The starting design was a minibinder of 63 residues in three helices, set against a bacterial HEAT repeat domain-containing protein. All structures and binding outcomes described here came from computation, and none was measured.

Target sequence: MDHAQWQRIVGALRDVSDIDSAVAAAAELQASASSEDLQRLVALLTDESFFVREAAAWSLSDLGRVDVLPQLLAAYQRGFDEGHDNDGFSAALIDLVQSKSVESQTQLQALATANDSALRENAVWLLEFVRDALDGGAQSR

Starting binder sequence: QTRREEYKEKLQEFRQKLTYFYIFFKQNPDLPEEELQELREELREFKQDFYDEFPEFRDLRSR

Folding the sequences together gives this model.
């Protein structure tokens, strides 16, 4: 994605005064982001705006980037710590780990032994969806 | 393939609707409580409809 398009999208996500523009920008980010945007998407997972972090999570989920699950789970927990309804973020994570269940299992098993209780609990929760997909996916592959 | 496409379309509708409501509530904290309760109920019903169709997406941590 070119720089001007990127700056317009991120600007609209941060300025929620126009709801329709913010919703459209989130959809445009998801439709237009590619693997060349990976580093910029991961950087958005630490944005001060919940909506920016959630939008990045949806794009990373569509790109199948299981390797950034630690950063995704940190952004996910930050949404709860700030008092947000995280159902949209939850759906992105579930879609990711079920679409990439073999790869996700390794990452999540390691995270489930982390010292951080929130990271551990979130990883254990996602492992349920990985196990469901692996049990069913082994038959439907 | 059509089933997977339908799933992805429903997932996008879910995301877009949630984003709209979350921004709307943030921008309108002073709405009358009755109006806020109606909108919260509409959102709750929408989420419940999605979870009834795709029970694997229930988030136990967001109640």

Helix 1 supplied most of the interface. Its Y7 and K8 made polar contacts with target D95, L11 and R15 lay against target W58, and Q12 hydrogen-bonded to target Q30. Further along, Y20, Y22, I23 and F24 covered a hydrophobic patch formed by target V16, I19, V23 and F51. Helix 2 presented K47 and Y51 to the acidic site around target D85 and D87, and helix 3 rested F57 on target A91 and I94. Each round applied one or more swaps to the incumbent, the best binder so far. Residues below are the binder's unless marked as the target's.

In round 1, after R15K and R58L, the binder showed a large loss in predicted affinity relative to the starting design. R15 had lain against target A26 and W58 while hydrogen-bonding to target Q30 and the backbone of target A26, whereas R58 had no regular partner. The variant could not be placed reliably on the target. Lysine keeps the charge but lacks arginine's flat, branched guanidinium group, a plausible cause, although the two swaps were not separated.

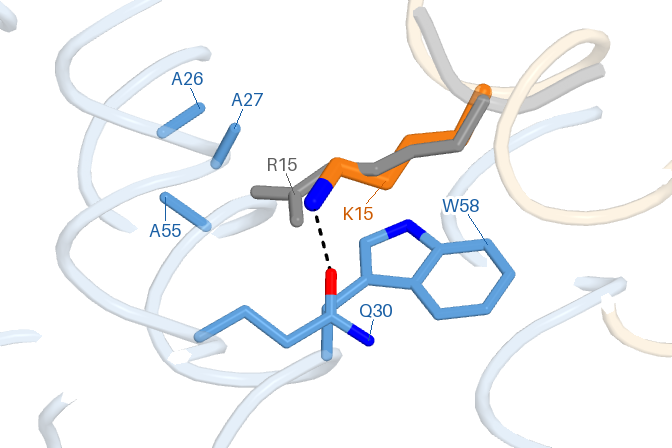
R15K near target A26, Q30 and W58, with the old side chain in gray, the new one in orange and target residues in blue. These views use one predicted model apiece and draw its polar contacts as dashes; the text follows the consensus of the predictions, so the two can differ.

In round 2, the affinity of the Y7L, Y20H variant was estimated to be close to the incumbent's. L7 gave up the hydrogen bond to target D95, and H20 kept target I19 but lost target V23. Meanwhile R4 formed a salt bridge with target D95 and a hydrogen bond to target S99, which may have compensated. Neither swap was kept.

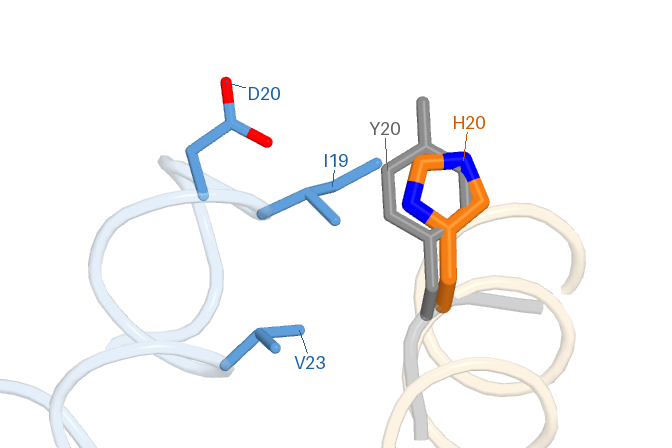
Y20H beside target I19, D20 and V23.

What R15I and K47L did to predicted binding in round 3 was reduce it sharply. No dependable bound arrangement emerged. Aliphatic side chains could supply neither the hydrogen bonds of R15 nor the salt bridges from K47 to target D85 and D87. Either loss might have been responsible, and the pair was dropped.

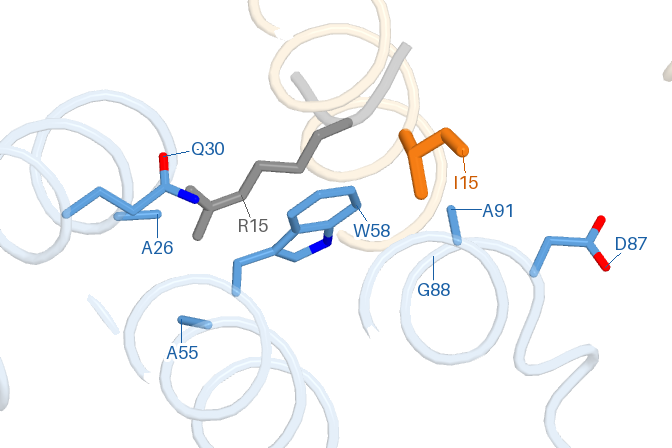
R15I among target A26, Q30, W58 and D87.

In round 4, after K47R and F57M, modelled affinity fell far below the incumbent's, and the binder's position was again uncertain. Arginine preserved the charge facing target D85 and D87 but changed its reach and shape. Methionine offered a flexible chain where a rigid ring had met target A91 and I94. At least one of these seemingly conservative swaps was poorly tolerated.

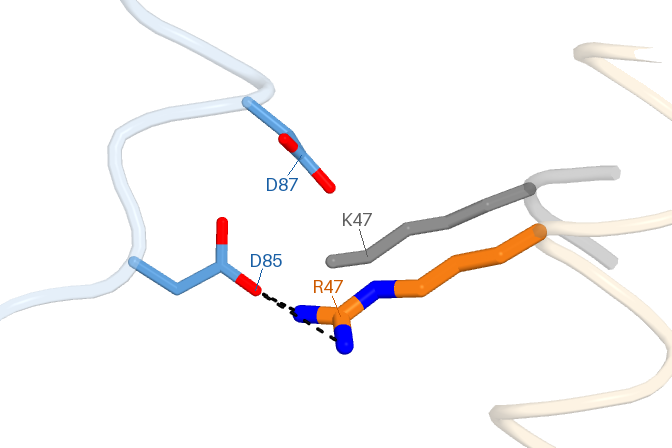
K47R opposite target D85 and D87.

In round 5, the F57Y variant's affinity was estimated to be lower than the incumbent's. The ring still rested on target A91 and I94, so the contacts did not explain the decline. One possibility is that the added hydroxyl was costly to hold against a nonpolar surface. The starting design remained the incumbent.

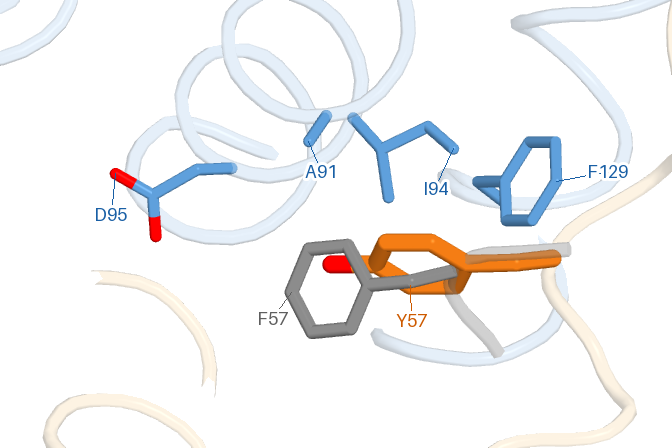
F57Y with target A91, I94, D95 and F129.

What I23L did to predicted binding in round 6 was improve it. Leucine touched the same target V16, I19 and F51 as isoleucine had. Elsewhere, R61 gained contact with target W125 and F14 lost contact with target D87. Leucine branches further from the backbone and generally favors helices more, so a better fit or a steadier helix 1 could account for the gain. The I23L design became the incumbent.

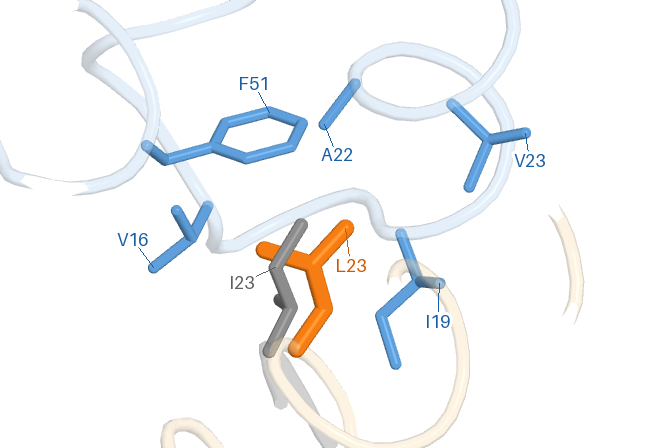
I23L among target V16, I19, A22, V23 and F51.

In round 7, after K26Q and L43M, the binder showed parity with the incumbent in computed affinity. K26, which now lay against target V16, gave way to a glutamine that only grazed it, and position 43 stayed at the fringe of target D85. A new hydrogen bond from Y22 to target H84 and contact between R63 and target W125 brought no net advantage. The swaps were set aside.

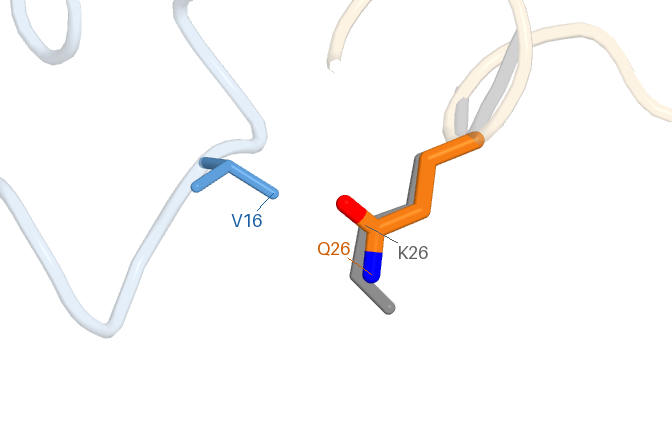
K26Q next to target V16.

In round 8, the R4K, L60T variant was estimated to bind about as well as the incumbent. K4 lost the hydrogen bond that R4 had made to target S99, and neither residue at position 60 held a consistent contact. L23 reached target A22 and D59 hydrogen-bonded to target W125, perhaps balancing the loss. The incumbent was unchanged.

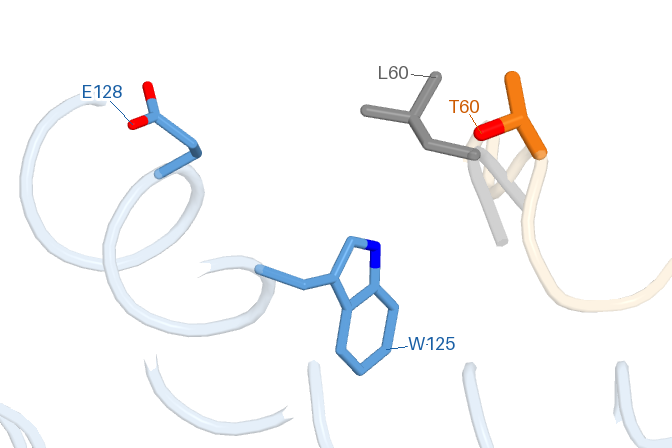
L60T with target W125 and E128.

In round 9, Y22P reduced predicted binding severely. In the incumbent, the tyrosine ring had nestled against target F50, F51 and H84, but the variant gave no trustworthy complex. Proline removes that aromatic surface and also lacks the backbone NH needed for helical hydrogen bonding. It probably disturbed both the local packing and helix 1 itself, and it was discarded.

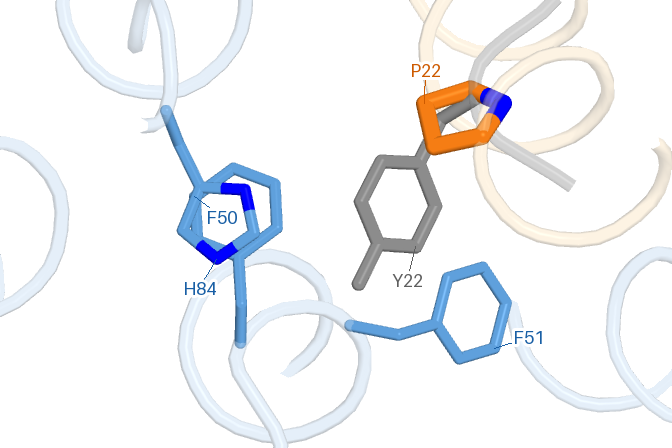
Y22P facing target F50, F51 and H84.

In round 10, after R61L and S62G, the binder showed a gain in predicted affinity over the incumbent. R61 had contacted target F80 and W125 and hydrogen-bonded to target N122, yet neither L61 nor G62 engaged the target consistently. Instead, R63 gained a hydrogen bond to target Y76 and settled against target W125. The tail may have rearranged to let the terminal arginine use this aromatic site, though neither swap could be credited alone. Both were carried forward with I23L.

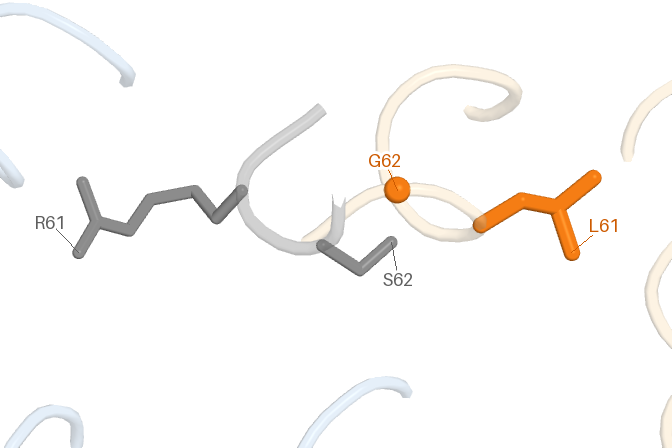
R61L and S62G, with the old binder laid onto the new pose and no target residue near enough to draw.

In round 11, the K26Y variant's affinity was estimated to be below the incumbent's. The lysine had leaned on target V16, whereas the tyrosine left it and merely brushed target H84. A bulky ring seemed less suited to this position than a flexible, charged chain, and K26 stayed.

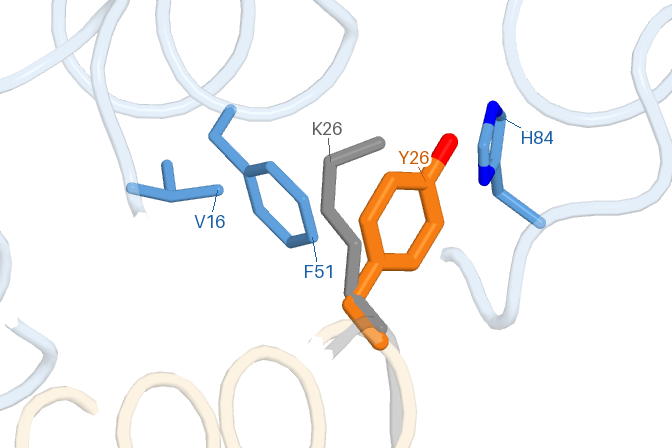
K26Y with target V16, F51 and H84.

What Y51K and R63Q did to modelled binding in round 12 was reduce it. Y51 had hydrogen-bonded to target D87. R63 had hydrogen-bonded to target Y76 and N122 while lying against target Y76, F80 and W125, whose aromatic rings suit a flat, positively charged group. Neither replacement found a lasting partner, even though lysine might have been expected to pair with the aspartate. Both losses could have contributed, and the swaps were rejected.

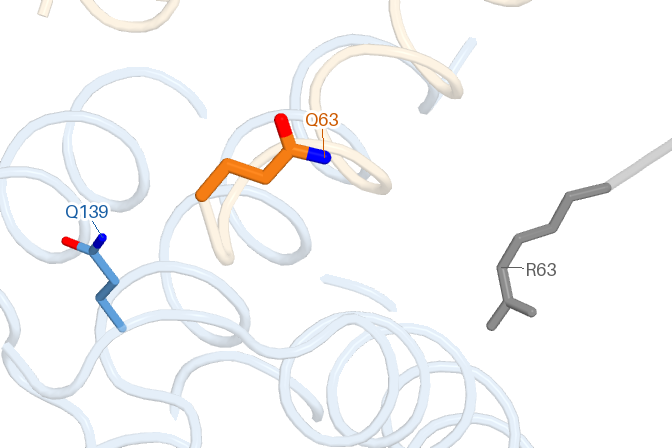
R63Q near target Q139, with the old binder laid onto the new pose.

In round 13, after F24M and Q27L, predicted affinity was level with the incumbent's. M24 still met target I19, and L27 still met target V16 and I19, though without glutamine's hydrogen bond to the backbone of target V16. Contacts from Y22 to target H84 and from K26 to target V16 also lapsed. This end of the patch appeared to accept other nonpolar side chains, but the pair was not adopted.

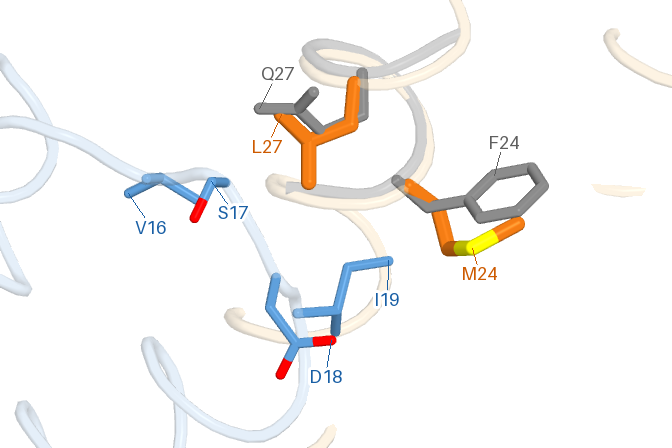
Q27L and F24M beside target V16, S17, D18 and I19.

In round 14, the R3S, P55Q variant was estimated to bind more weakly than the incumbent. R3 had only skimmed target S140, S3 skimmed target S140 and R141, and position 55 had no regular partner in either design. These contacts did not explain the result, and neither swap was kept.

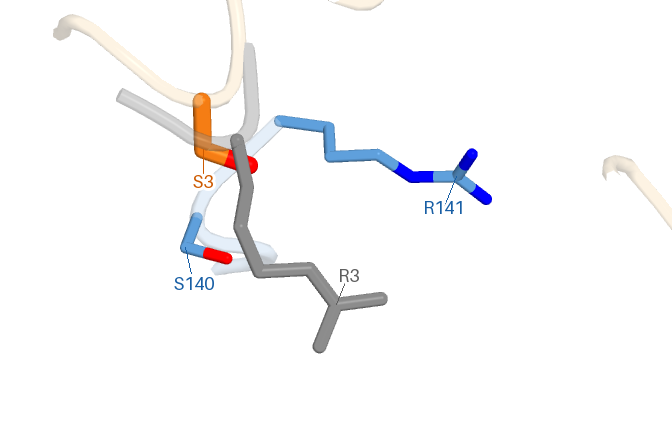
R3S near target S140 and R141.

What F54R and F57E did to predicted binding in round 15 was cut it drastically, leaving no reliable placement on the target. F54, in a loop, had made no sustained target contact, though it may have supported the binder's own fold. F57E put a charge where a ring had covered target A91 and I94. That mismatch was a likely contributor, consistent with the declines when this position held tyrosine or methionine. Both phenylalanines stayed.

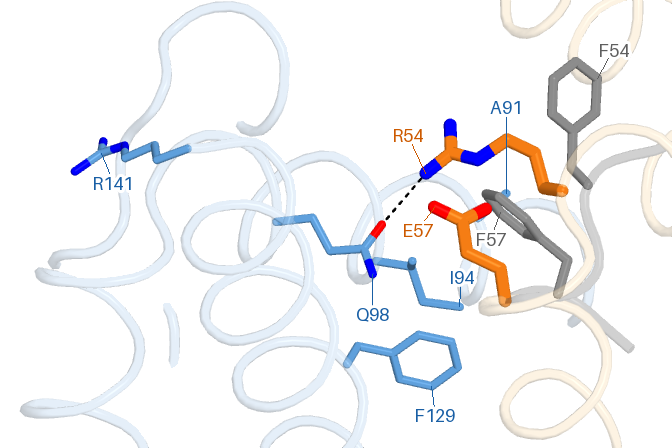
F57E and F54R with target A91, I94, Q98, F129 and R141.

In round 16, after R4E and E56Q, the binder showed higher computed affinity than the incumbent. R4 had been lying against target R141, with which E56 formed a salt bridge. Afterwards E4 had no consistent partner, and Q56 only grazed target I94, Q98 and F129. Removing a positive charge beside target R141 may have helped, but the contacts gave no clear explanation for a gain that came with a lost salt bridge. Both swaps entered the incumbent.

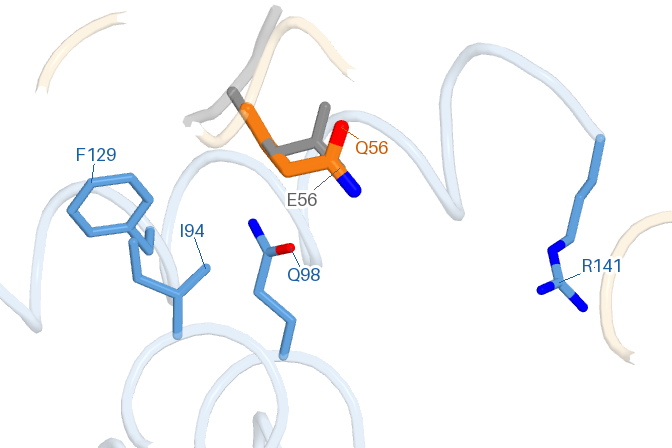
E56Q with target I94, Q98, F129 and R141.

In round 17, K26Y was tried on this new background, and its affinity was estimated to be lower than the incumbent's. This time the tyrosine preserved the contact with target V16, and Y22 gained a hydrogen bond to target H84. The decline was therefore not evident from the contacts, and losing target V16 could not explain both this round and round 11. Lysine was retained.

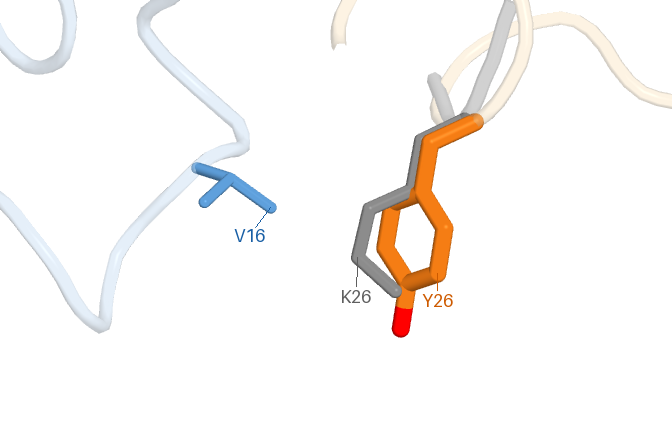
K26Y beside target V16.

In round 18, D59N and R63Y reduced predicted binding. N59 made fuller contact with target F129 than D59 had. Y63 kept target F80 and the hydrogen bond to target N122, but lost target Y76 and W125. Together with round 12, this suggested that the site preferred arginine, although position 63 was never changed alone. The pair was dropped.

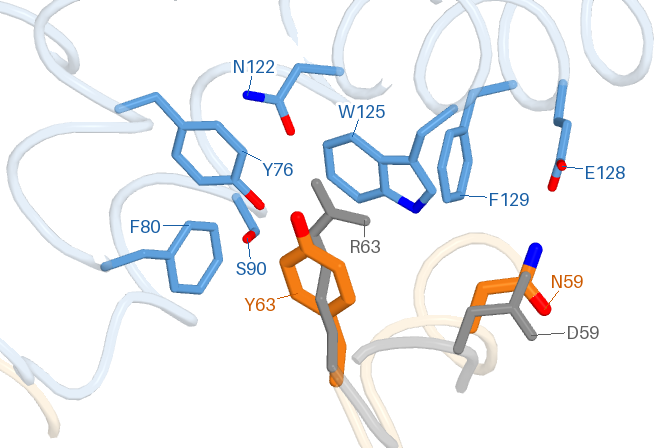
R63Y and D59N among target Y76, F80, N122, W125 and F129.

In round 19, after R58K, the binder was predicted to match the incumbent in affinity. Neither side chain engaged the target consistently, and the positive charge was preserved. L60 lost a contact with target D87 at no apparent cost. The swap was not taken up.

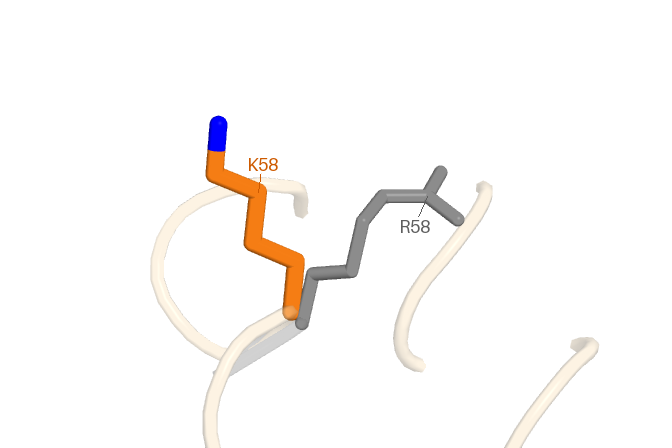
R58K, with no target residue near enough to draw.

The best design overall was the incumbent from round 16, carrying R4E, I23L, E56Q, R61L and S62G. Its predicted binding was far better than that of the starting design, and its interface was modelled with confidence.

Final binder sequence: QTREEEYKEKLQEFRQKLTYFYLFFKQNPDLPEEELQELREELREFKQDFYDEFPQFRDLLGR

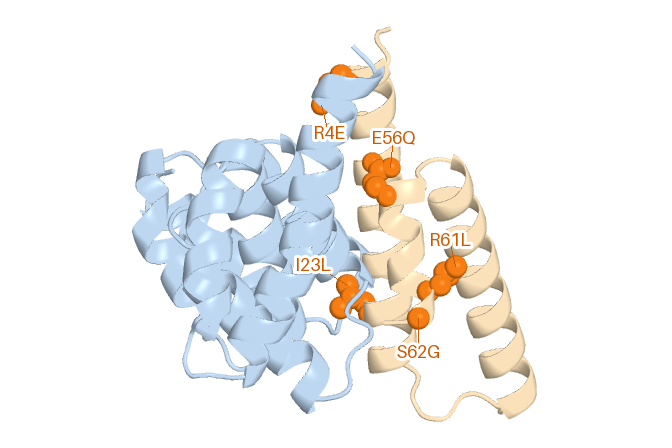
The whole final complex, with the target in pale blue, the binder in pale orange and the side chains that differ from the start as orange spheres.

For this target, the predictions favored an unbroken helix 1 spanning a polar region and a hydrophobic patch. That meant arginine at position 15 against target A26, Q30 and W58, tyrosine at 22 against target F50 and H84, and leucine at 23 on target V16, I19 and F51. Leucine 23 was the only gain traced to a single swap. Beyond helix 1, they favored lysine at 47 and tyrosine at 51 for the site around target D85 and D87, phenylalanine at 57 on target A91 and I94, and arginine at 63 among target Y76, F80, N122 and W125. The evidence for positions 15, 47, 51 and 63 came from paired swaps, as did the benefits of L61 with G62 and of E4 with Q56.

The predictions were more forgiving at positions 7, 20, 24, 27, 43 and 58, at least for the swaps tried. They disfavored proline at 22, tyrosine at 26 and added polarity at 57, along with every variant that replaced R15, K47 or R63. For R15 and K47 this held even when the charge was preserved, which suggested that a side chain's shape and hydrogen-bonding geometry mattered alongside its charge.